The target is a carboxymuconolactone decarboxylase-like domain-containing protein from an Actinomycetes bacterium.

Target sequence: MDDRPLRIAAQQPDEWSDATRAELGGVVATGGSTRPVHLPGVIAHHPTLLAPYLVWAKAIALHGVLAPRDNALLALRTAVRMHSSFEWGVHADSAPTRAGLRSDELDAVGVGPSDSSWSPRDRALLQAADELHDEGSIRDLTWLSLDHDHDDAAKLEIVFVVGHYTMLSMVANSSGVPAEAHWRTLPHGS

Starting binder sequence: MTYAEELIAEFRKMFEEAKEEGKPDPETILANLFFYFLQQYGLDEEEYDEFYEAYLDALDEEDD

Here is the predicted structure of the unmutated complex.
């Protein structure tokens, strides 16, 4: 279980400024005032960054060329490398339904690209996430492996997705926002 | 409206807006949007079930 202290609590809907409420929609109007939004509620402490963040987050979600499985593998491996129980939990809880990831594949993400069960395509994505984390760049052999299945737009998106979830993992880790109790836990206890 | 009903209403609004922008196919938009909402909002088991059913209903409507 992650024991990071709470430092910046996600703003609850009854704490939102009018600007924050406009950005996060009307979701709070009839729902319970205690139902948290996740990281957008933490980011709402900085209202002038919230709007551009949401524009970017929507673009990553809606305008990318990566398949949902590719996106999920990158996000999950990034959460492992960043030791973020929050980011792992939010992506892993629904990954089987939305991205087609089985429970054994979620375990294998924790092991990483060395797990023998990965196809060459999936291994290259996990390897890229690890190299971006460790080096800030993708190595030549991994880049060539990615070329098999991904054009330049997709390879740029791979870099952006890893960067995006690295940034969100840093926010979650530094703010101490807790993972929900029913989410899957980090596979290595990180 | 319940919390789940608010989320479903916003989900459908964003779906219709994304369709108007000439995105790939509606099924891909729905899958990506479903995942996006689960990233942003906490849901208990019953709320998740309601939201998932709304996603399946939207898929079925696009399939005619």
């Amino acid at each position: 279980m992650d024991d990071r202290p709470l430092r910046i609590a996600a703003q609850q809907p009854d704490e939102w400024s009018d600007a924050t409420r406009a950005e996060l929609g009307g979701v709070v109007a009839t729902g319970g005032s205690t139902r948290p939004v996740h990281l957008p509620g933490v980011i709402a402490h900085h209202p002038t960054l919230l709007a551009p963040y949401l524009v970017w987050a929507k673009a990553i979600a809606l305008h990318g060329v990566l398949a949902p499985r590719d996106n999920a593998l990158l996000a999950l491996r990034t959460a492992v490398r960043m030791h973020s129980s929050f980011e792992w939990g939010v992506h892993a809880d629904s990954a089987p339904t939305r991205a087609g990831l089985r429970s054994d594949e979620l375990d294998a993400v924790g092991v990483g690209p060395s797990d023998s069960s990965w196809s060459p395509r999936d291994r290259a994505l996990l390897q890229a996430a690890d190299e971006l984390h460790d080096e800030g760049s993708i190595r030549d052999l991994t880049w060539l492996s990615l070329d098999h299945d991904h054009d330049d737009a997709a390879k740029l998106e791979i870099v952006f997705v890893v960067g995006h979830y690295t940034m969100l993992s840093m926010v979650a880790n530094s703010s101490g926002v807790p993972a929900e109790a029913h989410w899957r836990t980090l596979p290595h206890g990180s | 409206m319940t919390y789940a009903e608010e989320l479903i209403a916003e989900f459908r609004k964003m779906f219709e807006e994304a369709k108007e922008e000439g995105k790939p196919d509606p099924e891909t938009i729905l899958a990506n949007l479903f995942f996006y909402f689960l990233q942003q909002y906490g849901l208990d088991e019953e709320e998740y079930d309601e939201f998932y059913e709304a996603y399946l209903d939207a898929l079925d409507e696009e399939d005619d």

Every structure here is computed rather than measured, as is every verdict on whether a change helps, harms or maintains binding.

## Round 1: A18L/Q40L

What does A18L/Q40L do to the predicted strength of the complex? It strengthens it, and this design becomes the reference. The starting binder has no reliable docking position. Now its L40, in helix 2, rests against target P40, while L18, in helix 1, only grazes target H63. Leucine against a nonpolar proline ring is the likelier source of the gain, though neither substitution is tested alone.

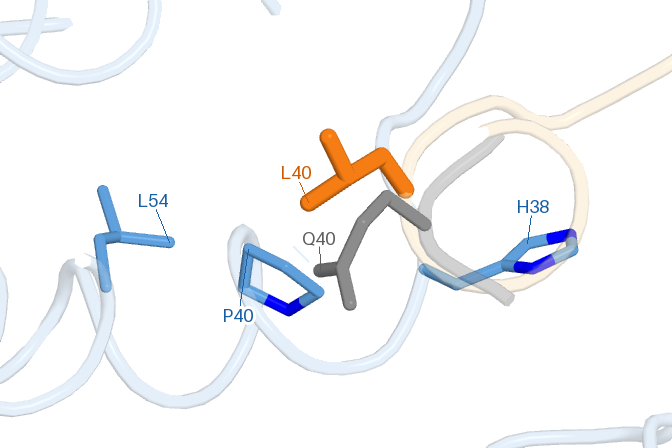
Q40L beside target H38, P40 and L54, with the old side chain gray, the new one orange and target residues blue. The close-ups each come from a single predicted structure, whose polar contacts are dashed; a bond that most other predictions lack is treated as absent in the text.

## Round 2: N32E/Y41H

Does N32E/Y41H confer improved recognition of the target? No, predicted recognition worsens, and the reference stands. Binder N32, in helix 2, lies at the edge of target A61, L62, P68 and R98, and loop residue Y41 packs against target V27 and V28. The variant cannot be placed with confidence. Either a charge near mostly nonpolar residues or a smaller, more polar ring against the valines could be responsible.

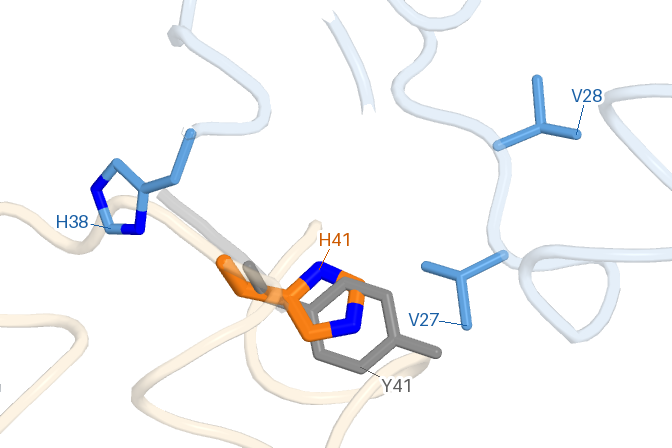
Y41H with target V27, V28 and H38.

## Round 3: N32V/Y55N

Does predicted binding rise after N32V/Y55N? No, it falls sharply, and the pair is dropped. In the reference, binder N32 brushes the patch around target L62, and Y55, in helix 3, leans on target T97. No dependable pose remains. Branched valine may suit helix 2 poorly, and asparagine lacks tyrosine's broad packing surface, but these effects cannot be separated.

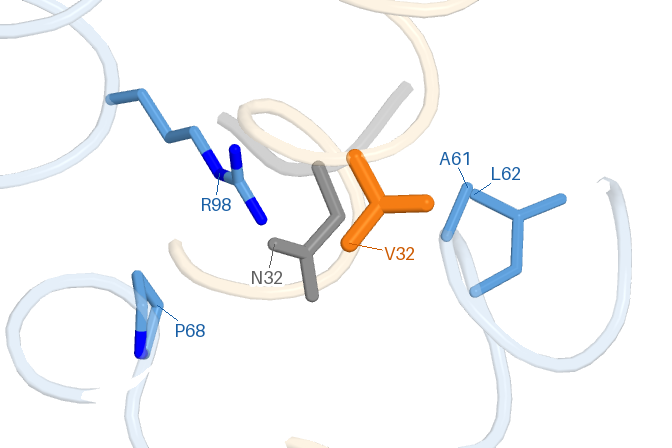
N32V laid onto the earlier design's pose, near target A61, L62, P68 and R98.

## Round 4: L43V

Is binding lost with L43V? No, it is predicted to be roughly preserved, and the reference keeps L43. This binder loop residue skims target E180 and H182 as leucine, and R35 as valine. Elsewhere, binder A31 meets target P68, and E45 hydrogen-bonds to target T97 but approaches the like-charged D93, while Y55 leaves T97. These shifts may cancel, and position 43 itself seems peripheral.

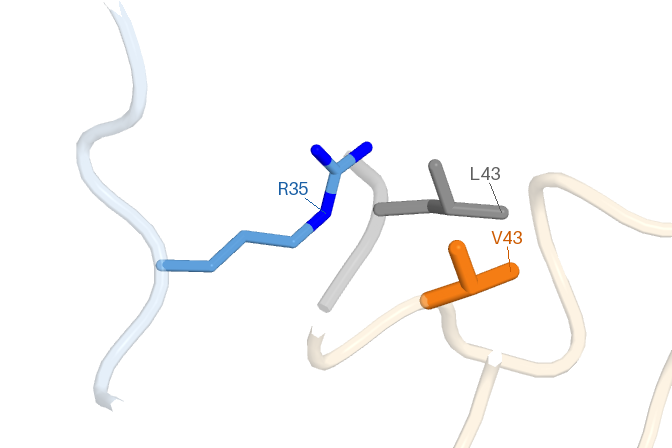
L43V near target R35, with the old binder laid onto the new pose.

## Round 5: E21Y/F34Y

What does E21Y/F34Y do to predicted affinity for the target? It lowers it, so the reference is unchanged. Binder E21, in helix 1, has only a glancing contact with target H63, whereas F34, in helix 2, lies against target S94 and T97. With both tyrosines present, the pose becomes uncertain. The contacts do not reveal which substitution is responsible.

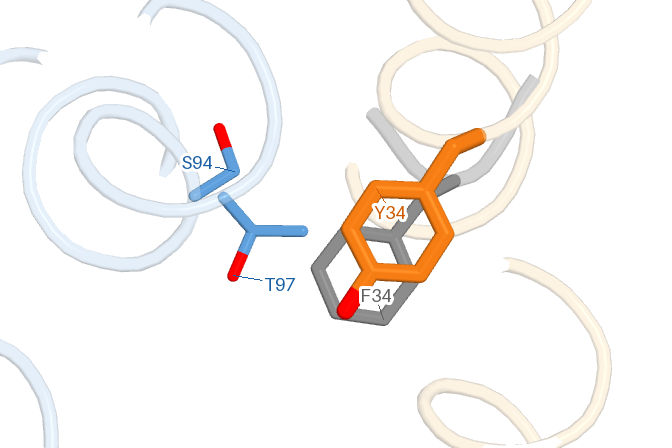
F34Y with target S94 and T97.

## Round 6: L33R

Does L33R favour or disfavour binding to the target? It strongly disfavours it in the prediction and is discarded. Binder L33, in helix 2, makes a leucine-to-leucine contact with target L62, and the arginine variant has no trustworthy placement. Since this substitution comes alone, the loss belongs to position 33. A long, charged side chain probably fits badly where a hydrophobic one covers L62.

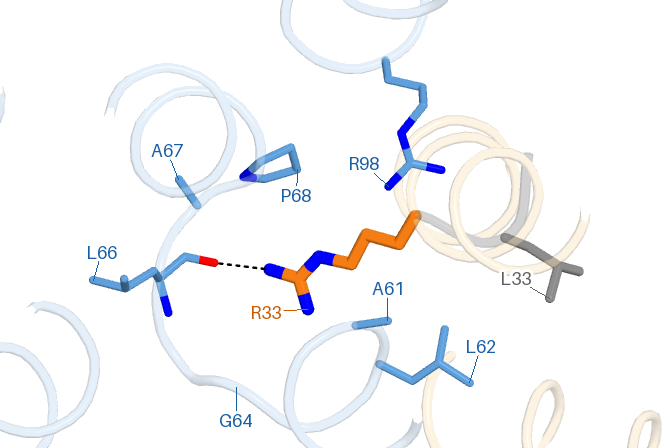
L33R among target residues including A61, L62, P68 and R98.

## Round 7: E6K

What does E6K do to the modelled strength of the complex? Nothing notable, and the reference retains E6. In helix 1 of the binder, the glutamate just reaches target V27 and T30, and the lysine just reaches A29. Binder A31 also picks up packing with target P68. Tolerance of a charge reversal suggests that position 6 has no important charged partner here.

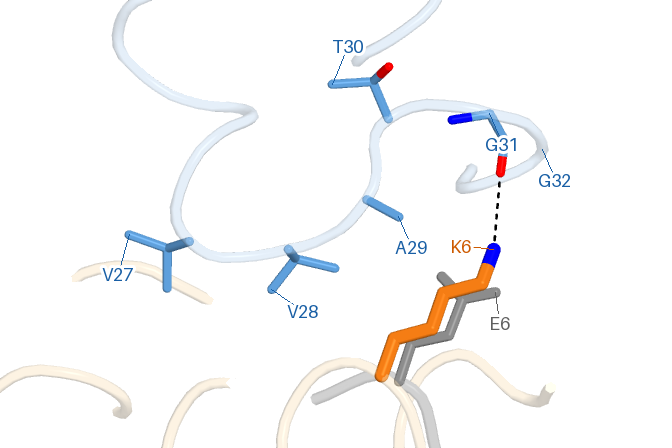
E6K beside the target stretch from V27 to G32.

## Round 8: Q39S

Does Q39S improve recognition of the target? Yes, computed recognition improves, making this the new reference. Binder Q39, in helix 2, loosely touches target H38, P40, A61, V90, H91 and Y165. Serine keeps only the light contacts with H38, P40 and V90, and binder F35 shifts its packing from target V90 to A61. A smaller side chain may let the helix settle into a crowded spot where glutamine gains little.

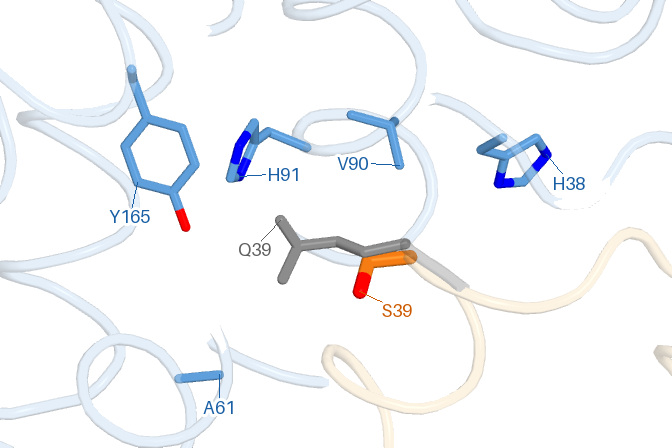
Q39S with target H38, A61, V90, H91 and Y165.

## Round 9: F34Y/Y48K

Is binding expected to rise after F34Y/Y48K? Yes, it rises, and both substitutions enter the reference. Binder Y34 covers target S94 and T97 just as phenylalanine does. In helix 3, Y48 hardly reaches target D93 and T97, but K48 forms a salt bridge with D93.

Binder F35 gains packing on target S94, and L40 makes a backbone-to-backbone hydrogen bond with target H38. Binder L38 loses its own backbone bond to H38, and E6 comes away from target V27. The new charge pair is a plausible, unproven cause of the gain. Tyrosine 34 is evidently acceptable here, which casts suspicion on E21Y in round 5, although the background differs.

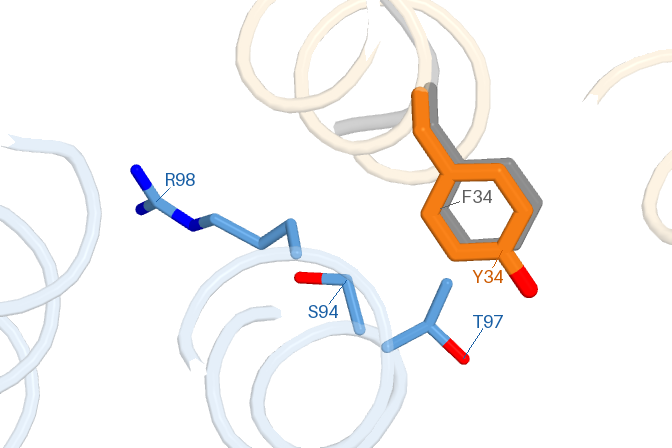
F34Y with target S94, T97 and R98.

## Round 10: E6Y/K48L

Is binding lost with E6Y/K48L? Yes, predicted binding declines steeply, and neither substitution is kept. Binder Y6 improves on glutamate's faint contacts, packing against target G26 and V27 and hydrogen-bonding to the G26 backbone. However, L48 gives up the salt bridge to target D93 and merely skirts H182, while binder F35 loses target S94. Together with round 9, this suggests that the charge pair matters more than the added contacts in helix 1.

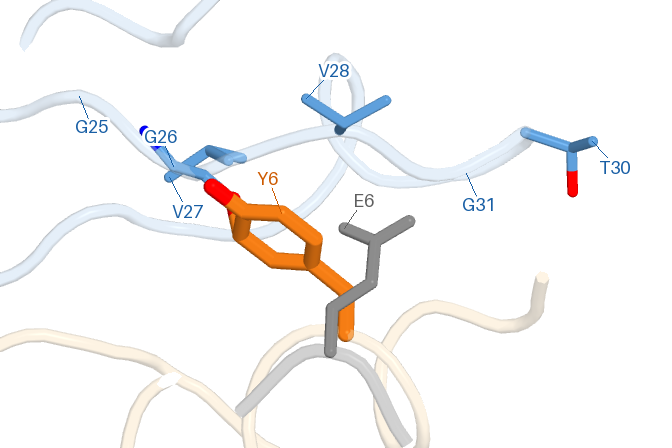
E6Y near target G25, G26, V27, V28, T30 and G31.

## Round 11: Y41F/G42P

What does Y41F/G42P do to computed affinity? It raises it, and the pair is carried forward. In the binder loop, F41 keeps tyrosine's packing against target V28 and V37 but lets go of V27. G42 only skims target R35, P36, H38 and E180, whereas P42 nestles against P36, V37 and H38 and makes a backbone hydrogen bond to R35. Proline may both stiffen the loop and add surface, helping to offset a lost salt bridge between binder D44 and target R35.

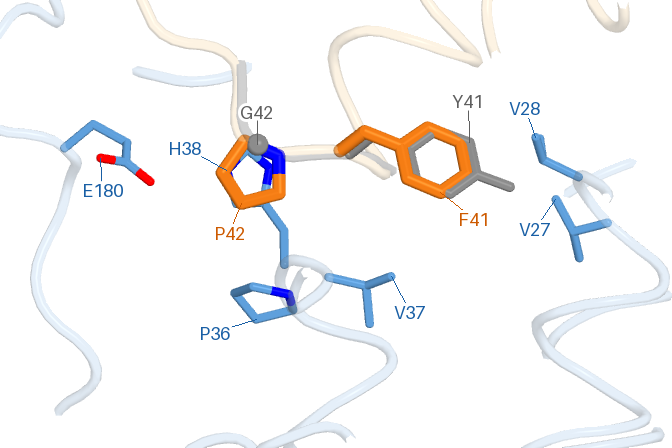
Y41F/G42P with target V27, V28, P36, V37, H38 and E180.

## Round 12: N32S/F37W

Does N32S/F37W favour or disfavour binding? It is predicted to disfavour it, so the reference holds. Binder N32 by now packs against target L62, and the shorter serine only brushes A61, L62 and P68. Also in helix 2, F37 has no consistent partner at this stage, and tryptophan does little more than graze target V28. Binder M14 gains contact with target K58. Looser packing at 32 may explain the decline, but tryptophan's bulk could contribute.

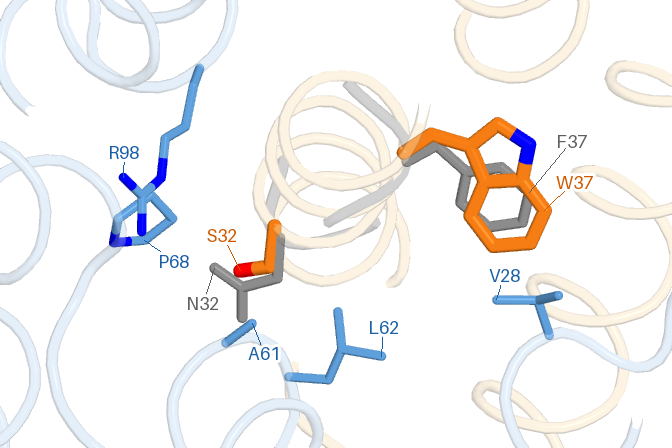
N32S/F37W with target V28, A61, L62, P68 and R98.

## Round 13: Y34F/P42G

What is Y34F/P42G predicted to do to the strength of the complex? It weakens it greatly, and the reference keeps Y34 and P42. Either ring at binder position 34 sits on target S94 and T97. Glycine at 42, however, forfeits the backbone bond to target R35 and the snug fit along P36, V37 and H38. That points to proline as the larger factor, although a role for the tyrosine hydroxyl is not excluded.

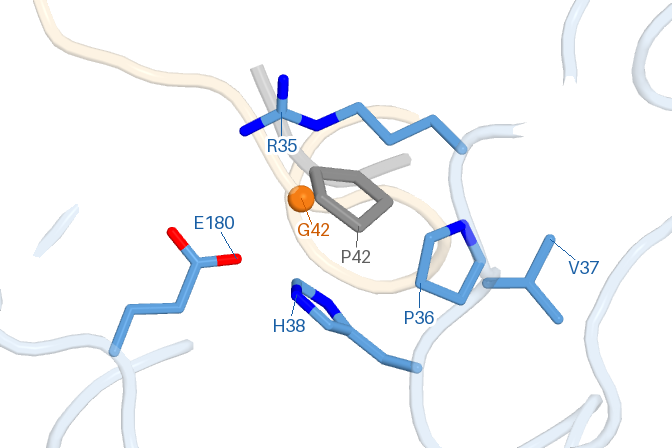
P42G with target R35, P36, V37, H38 and E180.

## Round 14: F41L/Y55D

Does F41L/Y55D confer better recognition of the target? No, modelled recognition is far worse, and the variant is set aside. Binder F41 rests on target V28 and V37, and Y55 on target T97. With both rings gone, no convincing pose emerges. As in rounds 2 and 3, removing a large aromatic at these positions accompanies a loss, though always alongside another substitution.

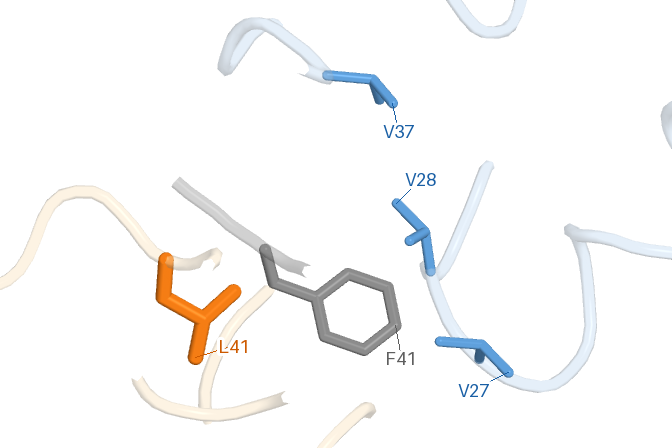
F41L with target V27, V28 and V37.

## Round 15: Y52E

Does computed binding rise after Y52E? Yes, it rises, and E52 joins the reference. Binder Y52, in helix 3, packs against target T97, and glutamate maintains that contact while adding a hydrogen bond. Binder Y34 also gains packing on target R98, and K48 hydrogen-bonds to the backbone of target D93. The carboxylate probably suits threonine's hydroxyl and helps seat this side of the binder.

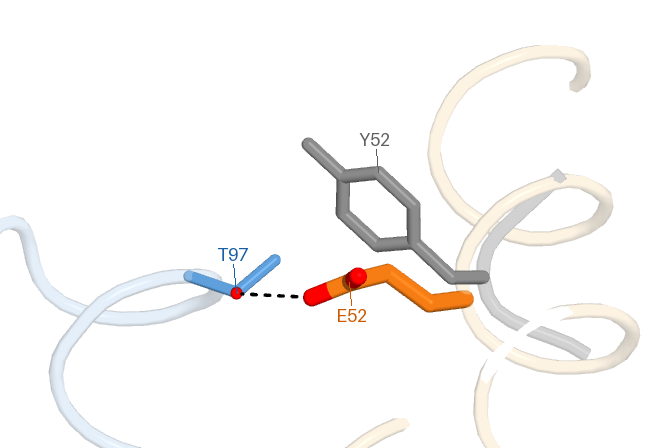
Y52E with target T97.

## Round 16: L38H

Is binding lost with L38H? Yes, it is predicted to decline, and L38 stays. This helix 2 leucine packs against target S94. Histidine does too, and also contacts and hydrogen-bonds to target D93.

Elsewhere, binder M14 gains target V28 and A29, and the salt bridge to target R35 passes from binder E47 to E6. Binder E10 loses target A29, and F35 loses S94. The contacts give no clear explanation, though burying a polar ring may cost more than its hydrogen bond returns.

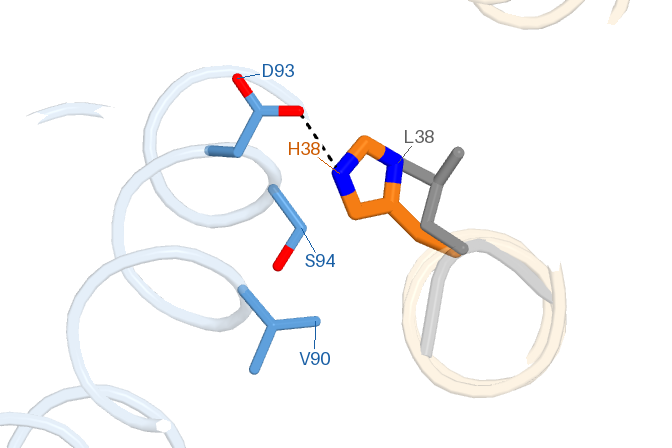
L38H with target V90, D93 and S94.

## What the target wants

Which design comes out best? The round 15 design, carrying A18L/F34Y/Q39S/Q40L/Y41F/G42P/Y48K/Y52E, has a confidently modelled interface and far better predicted binding than the start.

Final binder sequence: MTYAEELIAEFRKMFEELKEEGKPDPETILANLYFYFLSLFPLDEEEKDEFEEAYLDALDEEDD

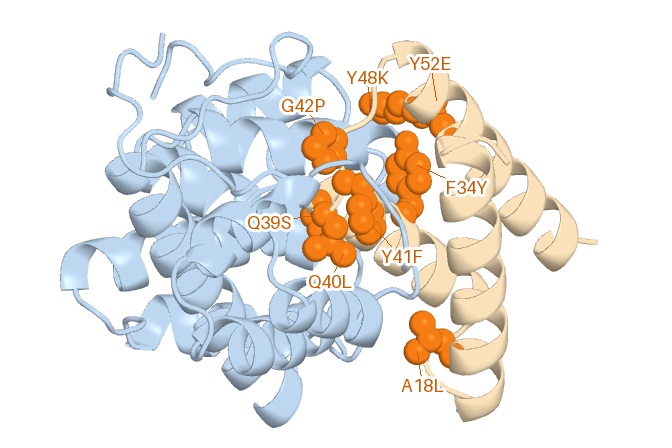
The final complex, with the target pale blue, the binder pale orange and side chains that differ from the start as orange spheres.

Which side chains do the predictions favour? Binder helix 2 carries much of the interface through nonpolar and aromatic packing: L33 on target L62, L38 on S94, and L40 on P40. Its rings Y34, F35 and Y36 together cover target residues including A61, L62, S94 and R98, although positions 35 and 36 are never varied. Position 39 favours small serine over glutamine.

In the binder loop, the predictions favour an aromatic ring at 41 against target V28 and V37, followed by proline along target P36 to H38. Helix 3 supplies polar partners, with lysine at 48 for target D93 and glutamate at 52 for T97, where Y55 also packs.

What do the predictions advise against? The clearest cases are arginine at binder position 33 and histidine at 38. Paired substitutions also argue, less directly, against replacing N32, losing the large rings at 41 and 55, returning to glycine at 42, or removing the positive charge at 48.